User: The target is the probable molybdenum cofactor guanylyltransferase from Flavobacterium.

Target sequence: MNITGYILAGGKSSRMGVEKGLLLLNNIPFIKCIKDALDPICNTIQVITSNLEYKRMGFYTIEDLIKEKGPVGGIYTALSCSKTPYTIIVSVDTPLITTELMEILIKNHIDKSSSITIFGNEQSDNPLIGIYNTDLKIVFKEAIVSNTLQLRKVLKNIKTRRIAIPEGFQYQLQNINTKEEYKIIVNQFTDKNAN

Starting binder: NELEILKRAWEELFEDFREARRDPSISARELLELLRQDYEVALDRYFELGDELSEEEWQEYEEFQNRQMREVWEVFEELRREARRERQ

Here is the predicted structure of the unmutated complex.
Amino acid sequence: MNITGYILAGGKSSRMGVEKGLLLLNNIPFIKCIKDALDPICNTIQVITSNLEYKRMGFYTIEDLIKEKGPVGGIYTALSCSKTPYTIIVSVDTPLITTELMEILIKNHIDKSSSITIFGNEQSDNPLIGIYNTDLKIVFKEAIVSNTLQLRKVLKNIKTRRIAIPEGFQYQLQNINTKEEYKIIVNQFTDKNAN
Amino acid sequence: NELEILKRAWEELFEDFREARRDPSISARELLELLRQDYEVALDRYFELGDELSEEEWQEYEEFQNRQMREVWEVFEELRREARRERQ
Repeated sequence: MNITGYILAGGKSSRMGVEKGLLLLNNIPFIKCIKDALDPICNTIQVITSNLEYKRMGFYTIEDLIKEKGPVGGIYTALSCSKTPYTIIVSVDTPLITTELMEILIKNHIDKSSSITIFGNEQSDNPLIGIYNTDLKIVFKEAIVSNTLQLRKVLKNIKTRRIAIPEGFQYQLQNINTKEEYKIIVNQFTDKNAN
Repeated sequence: NELEILKRAWEELFEDFREARRDPSISARELLELLRQDYEVALDRYFELGDELSEEEWQEYEEFQNRQMREVWEVFEELRREARRERQ
């Protein structure tokens, strides 16, 4: 595989006050749900975090190379550590992603001219579910040096392909950021009689 | 106090697990469902009471809760494997 996967699980979520990757969905932690979706398509997967519990759970973890730079810093860390031409970046906030969804990103990115492929359009996209050319690390380093920490601003000058979300897949891009959002998702996924 | 209430909810989860585990008539699937319910209660208590913690209490509880959530997952993993074997 020519793809390394990174799960961004950094930063404290003061809105929920819990470590999101450890929350259970259908008895499985968010972090495990995401790793399982990436396992078939990535040669390695690392979690970008300072929380020691992920390492204790058996995940490969790394800390941000440059602290307190938000998602721009997390992406820079992923691109700097990746040893493959393509790097998948997924936030812990989106635990519902599937391998099938990510394969759509890969098919639309590999051997194309775009440096980034993500879902959505210019008004509404999700760059923290995406495939990035690994050579973009210099662009993200320059953004950090110039203190340009808004991800949208960094992406303005990067050739980014935005693709439509296939019918029936919209729910997989849900961000879980509040207690209310979490309870809604848990209710939707109350044990489908997990076979 | 609130910190004590929050911690107690997790302790009761593990007490319930140990008690139910001693009953051979309770299957791994049933035990998973029991613990899932206790897990939800523990999180609901935090969502209800967490804002009442002082900053120092919140930092203590966050560390404690992270450990409890990891340990719950480890138990769930073992039970999930056991439940799969029971179906086969």

Expert: All structures and binding outcomes here are predicted from modeled complexes, not measured.

User: Binder M69 rests against target L22 and L23, R80 hydrogen-bonds to target N27's backbone, and D51 has no stable partner. Tell me what D51Y+M69V+R80T does to affinity.

Expert: Lowers it, in the prediction. V69 reaches only L22, T80 loses the hydrogen bond, and Y51 grazes target R15. The shorter side chains may be responsible, but none is tested alone.

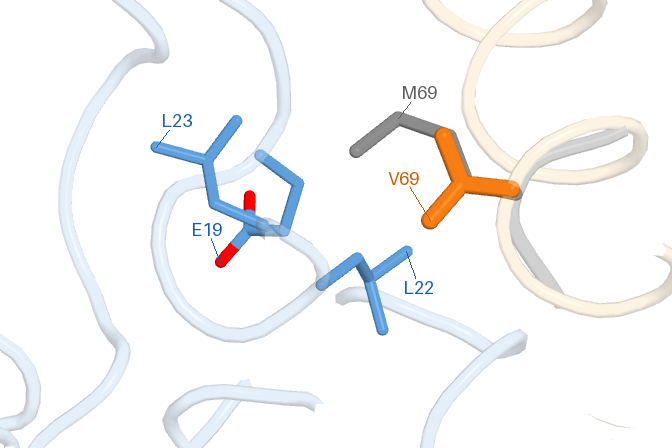
M69V beside target E19, L22 and L23, with the old side chain gray, the new orange and the target blue. Dashes in these pictures mark polar contacts in a single prediction; a bond that most other predictions lack is treated as absent in the text.

User: Binder R70 forms a salt bridge with target E53 and lies against R56 and M57; R87 has no lasting contact. Is binding diminished in R70K+R87K?

Expert: Yes, predicted binding falls sharply, and no reliable complex emerges. Both charges are preserved, so arginine's reach and flat guanidinium group may matter, presumably at position 70.

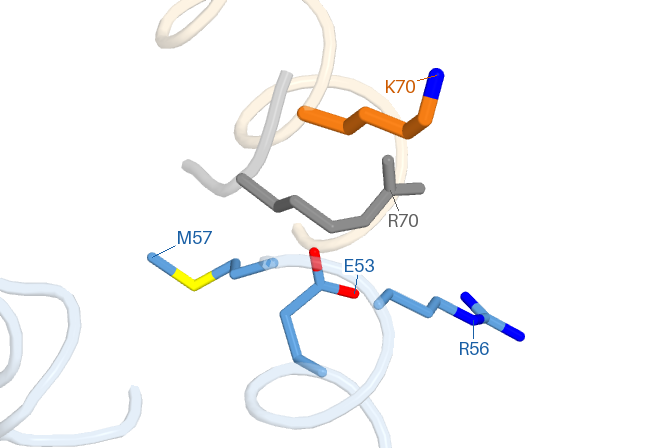
R70K beside target E53, R56 and M57.

User: What's R80Q+R87I likely to do, given that only R80 bonds to the target?

Expert: Likely nothing much. Q80 only brushes target N27 and I87 stays clear, suggesting that R80's hydrogen bond is dispensable. The parent sequence stands.

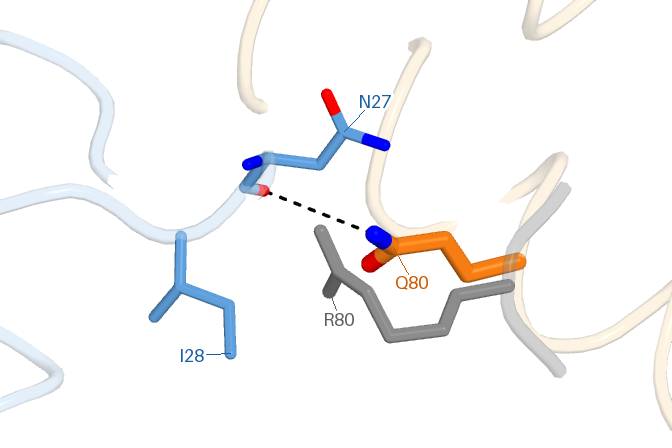
R80Q beside target N27 and I28.

User: Binder Y39 leans on target L24 and hydrogen-bonds to its backbone. Is Y39F a gain-of-affinity mutation?

Expert: No, it reduces predicted affinity. F39 still touches L24 but lacks the hydroxyl, so that hydrogen bond probably matters.

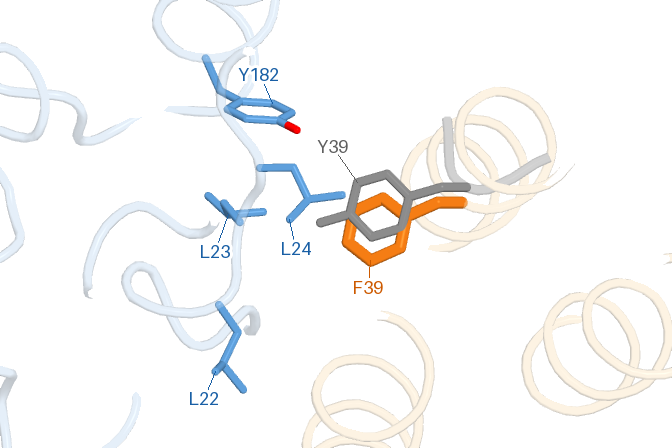
Y39F beside target L22, L23, L24 and Y182.

User: Binder V72 just grazes target L24. Tell me what V72M does to affinity.

Expert: The model lowers it. M72 settles against L24, and binder Y39 gains a hydrogen bond to target Y182, so the contacts don't explain the decline.

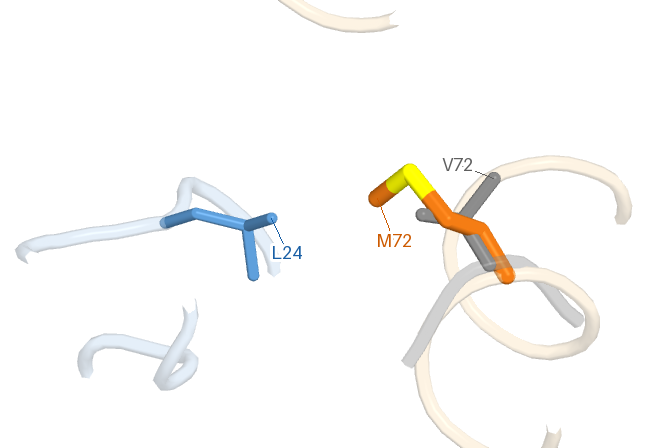
V72M beside target L24.

User: Binder Y46 covers target G17 and V18, bonding to G17's backbone; F47 touches target K179 and bonds to it through its own backbone. Is binding diminished in Y46W+F47H?

Expert: Yes, predicted binding is diminished, and the binder's placement becomes uncertain. Tryptophan may crowd the loop, or histidine may offer too little nonpolar surface.

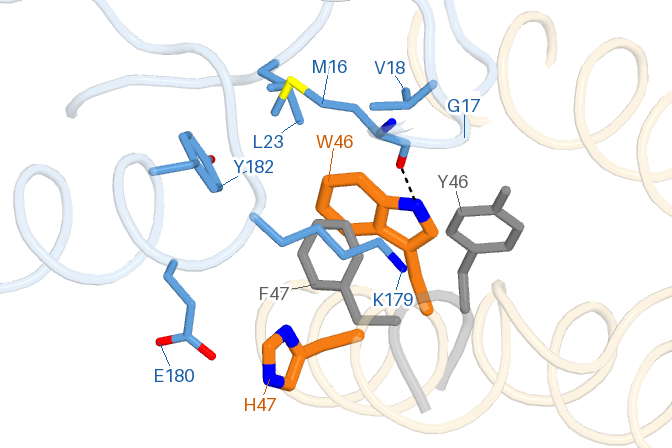
Y46W+F47H beside target M16, G17, V18, K179 and Y182.

User: What's F47W alone likely to do at that K179 contact?

Expert: Likely enhance binding. W47 lies against target M16, K179, Y182 and K183 and hydrogen-bonds to M16's backbone. Its larger ring and indole NH appear to link the target's loop and helix. This mutant becomes the parent sequence.

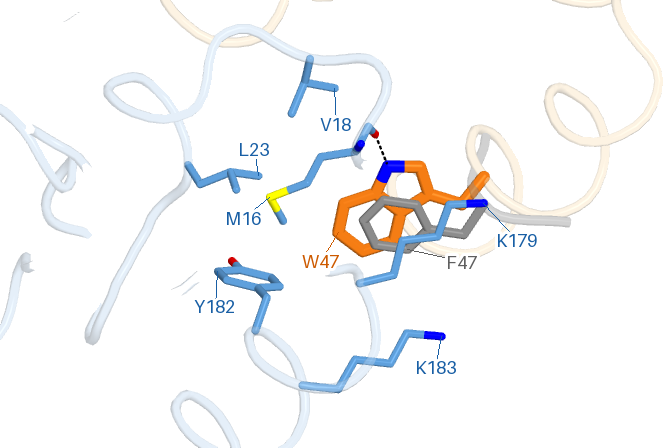
F47W beside target M16, K179, Y182 and K183.

User: Binder R36 rests on target N27. Is R36V a gain-of-affinity mutation?

Expert: No, predicted affinity drops steeply, leaving no dependable binding mode. Losing so modest a contact doesn't readily explain that.

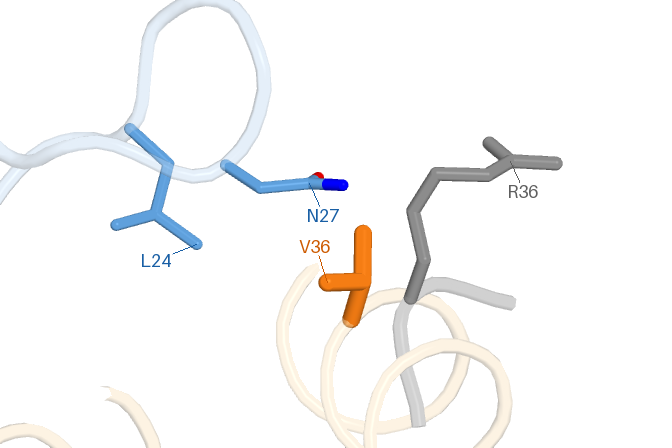
R36V beside target L24 and N27.

User: Binder E62 now hydrogen-bonds to target S13 and touches G17, while R67 skims target E53. Tell me what E62S+R67E does to affinity.

Expert: Lowers it, by prediction. S62 loses the bond and hardly reaches G17, while E67 puts negative charge near E53. Either could be costly.

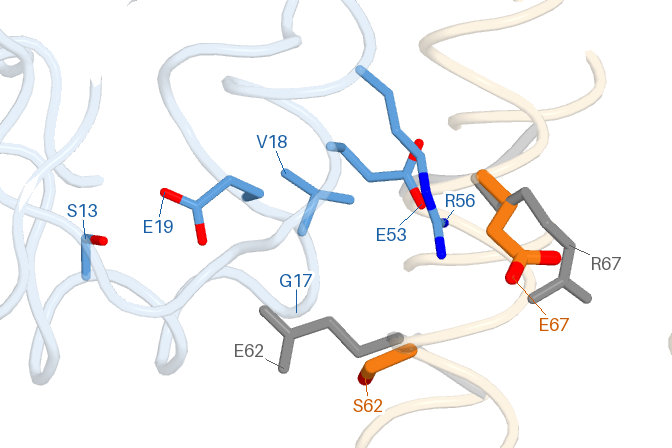
E62S+R67E beside target S13, G17, E19 and E53.

User: Binder Y46 still holds target G17 and V18. N66 touches target E19 and L22, bonding to E19's backbone, and F76 meets target L24 and N27. Is binding diminished in Y46A+N66S+F76I?

Expert: No, it is predicted to be enhanced. S66 hydrogen-bonds to target N51 and touches E53, A46 nearly leaves the loop, and I76 keeps N27. Smaller residues may let the helices seat better, though credit can't be divided. All three enter the parent sequence.

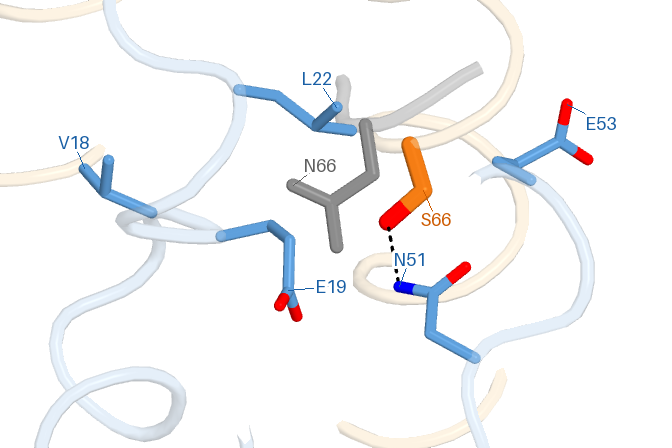
N66S beside target E19, L22, N51 and E53.

User: Binder W58 sits on target G17, and R67 now on target E53. What's W58Q+R67K likely to do?

Expert: Likely enhance binding. Q58 leaves the interface and K67 scarcely meets E53. Binder E62 also no longer sits close to target E19, perhaps easing repulsion. Both mutations are kept.

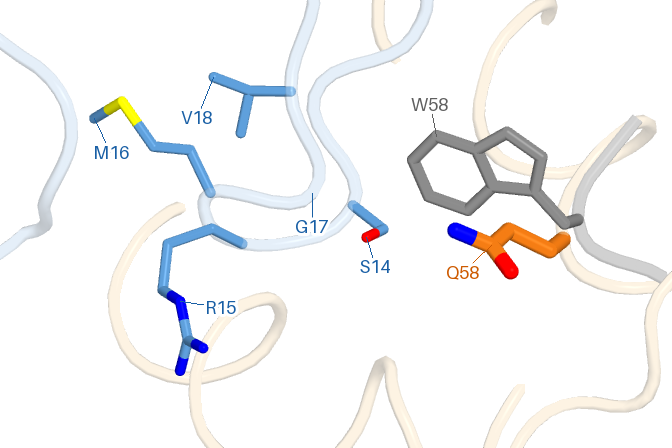
W58Q beside target R15, M16 and G17.

User: Binder D44 forms a salt bridge with target K183, as R70 does with target E53. Is D44T+R70Y a gain-of-affinity change?

Expert: No, it greatly reduces predicted affinity. Y70 still lies against target R56 and M57, and T44 only skims K179 and K183. Both salt bridges vanish, the probable cause, though their shares are unknown.

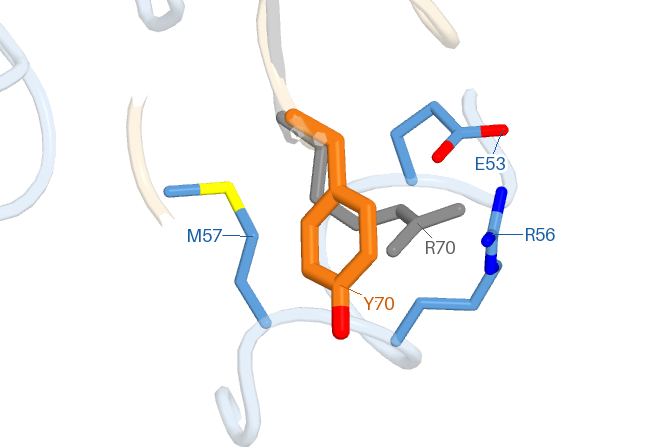
R70Y beside target E53, R56 and M57.

User: Binder M69 covers target L22 and L23, and W73 covers target P29, K32 and M57. Tell me what M69Y+W73Q does to affinity.

Expert: Lowers it drastically in the prediction, with no trustworthy complex. A rigid tyrosine may fit poorly where methionine flexes, and glutamine lacks tryptophan's broad nonpolar face.

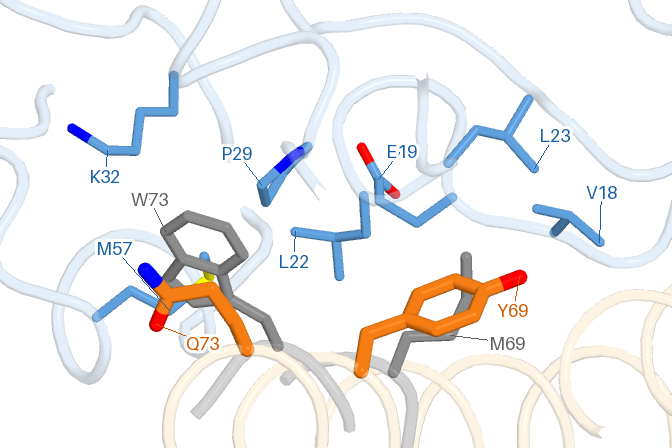
M69Y+W73Q beside target L22, L23, P29, K32 and M57.

User: Binder E40 hardly reaches target V186, and G50 has no regular partner. Is binding diminished in E40H+G50Q?

Expert: No, the model has it enhanced. H40 nestles against target Y182 and V186, Q50 brushes M16 and G17, and binder M69 gains target V18. A ring may suit that nonpolar patch better than a carboxylate, and replacing glycine may steady the helix. Both join the parent sequence.

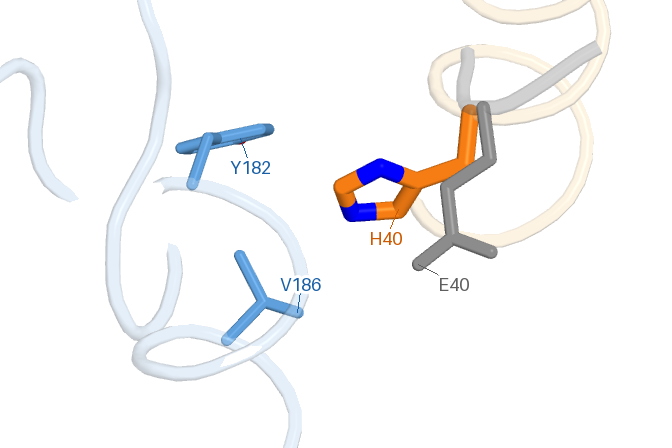
E40H beside target Y182 and V186.

User: Binder R36 now only grazes target N27, and E71 has no stable contact. What's R36V+E71L likely to do?

Expert: Likely enhance binding, so both are kept. V36 also just grazes N27, L71 stays off the target, and binder I76 gains target L24. Since R36V alone fares so badly in an earlier parent sequence, its effect seems to depend on E71L or the intervening mutations. The contacts don't settle which.

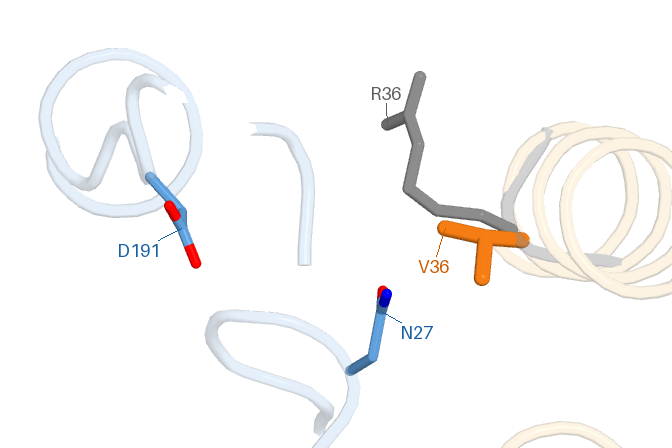
R36V beside target N27 and D191.

User: Binder R70 still pairs with target E53 and touches M57 and the like-charged R56; R29 has no steady partner. Is R29Y+R70D a gain-of-affinity change?

Expert: No, predicted affinity falls heavily, and the model finds no convincing placement. Aspartate might complement R56, but it is short and would repel E53. Every mutant replacing R70 does much worse, which implicates that position, although each carries a second mutation.

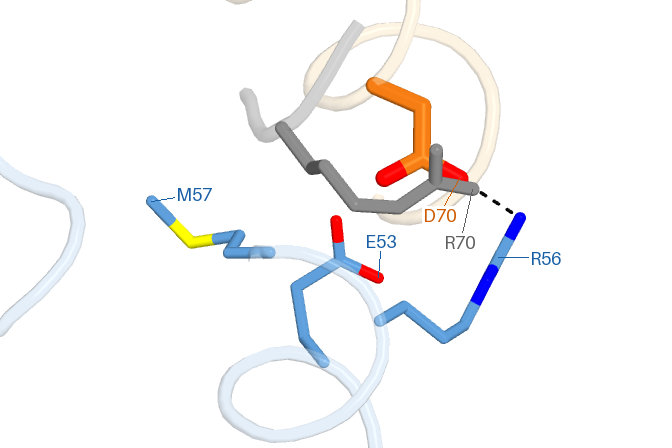
R70D beside target E53, R56 and M57.

User: Which design comes out best, and what does this target want?

Expert: The best carries R36V+E40H+Y46A+F47W+G50Q+W58Q+N66S+R67K+E71L+F76I. Its modeled interface is confident, and its predicted binding is far better than the starting binder's.

Final binder: NELEILKRAWEELFEDFREARRDPSISARELLELLVQDYHVALDRAWELQDELSEEEQQEYEEFQSKQMRLVWEVIEELRREARRERQ

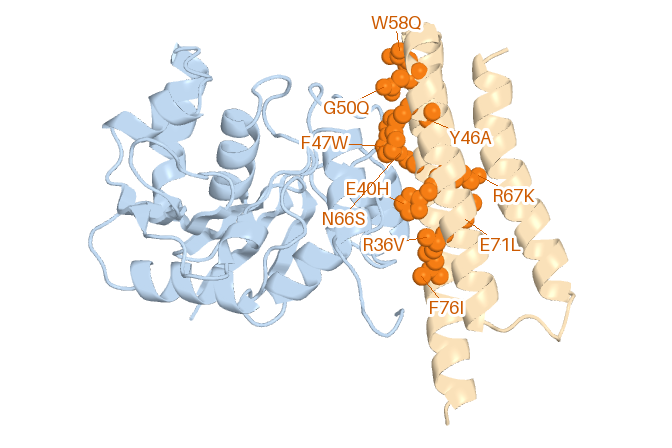
The final complex, with the target pale blue, the binder pale orange and the changed side chains as orange spheres.

On the binder's second helix, the predictions favor tryptophan at 47, spanning target M16, K179, Y182 and K183, and tyrosine at 39, bonding to the backbone of target L22 and L24. Single mutations support both. With less direct evidence, they favor nonpolar L43 against target L23, acidic D44 opposite K183, and histidine at 40 over Y182 and V186.

On the third helix, they favor arginine at 70 for target E53, flexible methionine at 69 over V18, L22 and L23, and tryptophan at 73 over P29, K32 and M57. Small, polar S66 bonds to target N51, while binder E62 and Q65 line the target's G17 loop and I76 touches L24.

Large aromatics at binder positions 46, 58 and 76 appear unnecessary. The predictions argue against replacing R70, even with lysine, removing Y39's hydroxyl, or putting methionine at 72, and more tentatively against disturbing D44, E62, M69 or W73.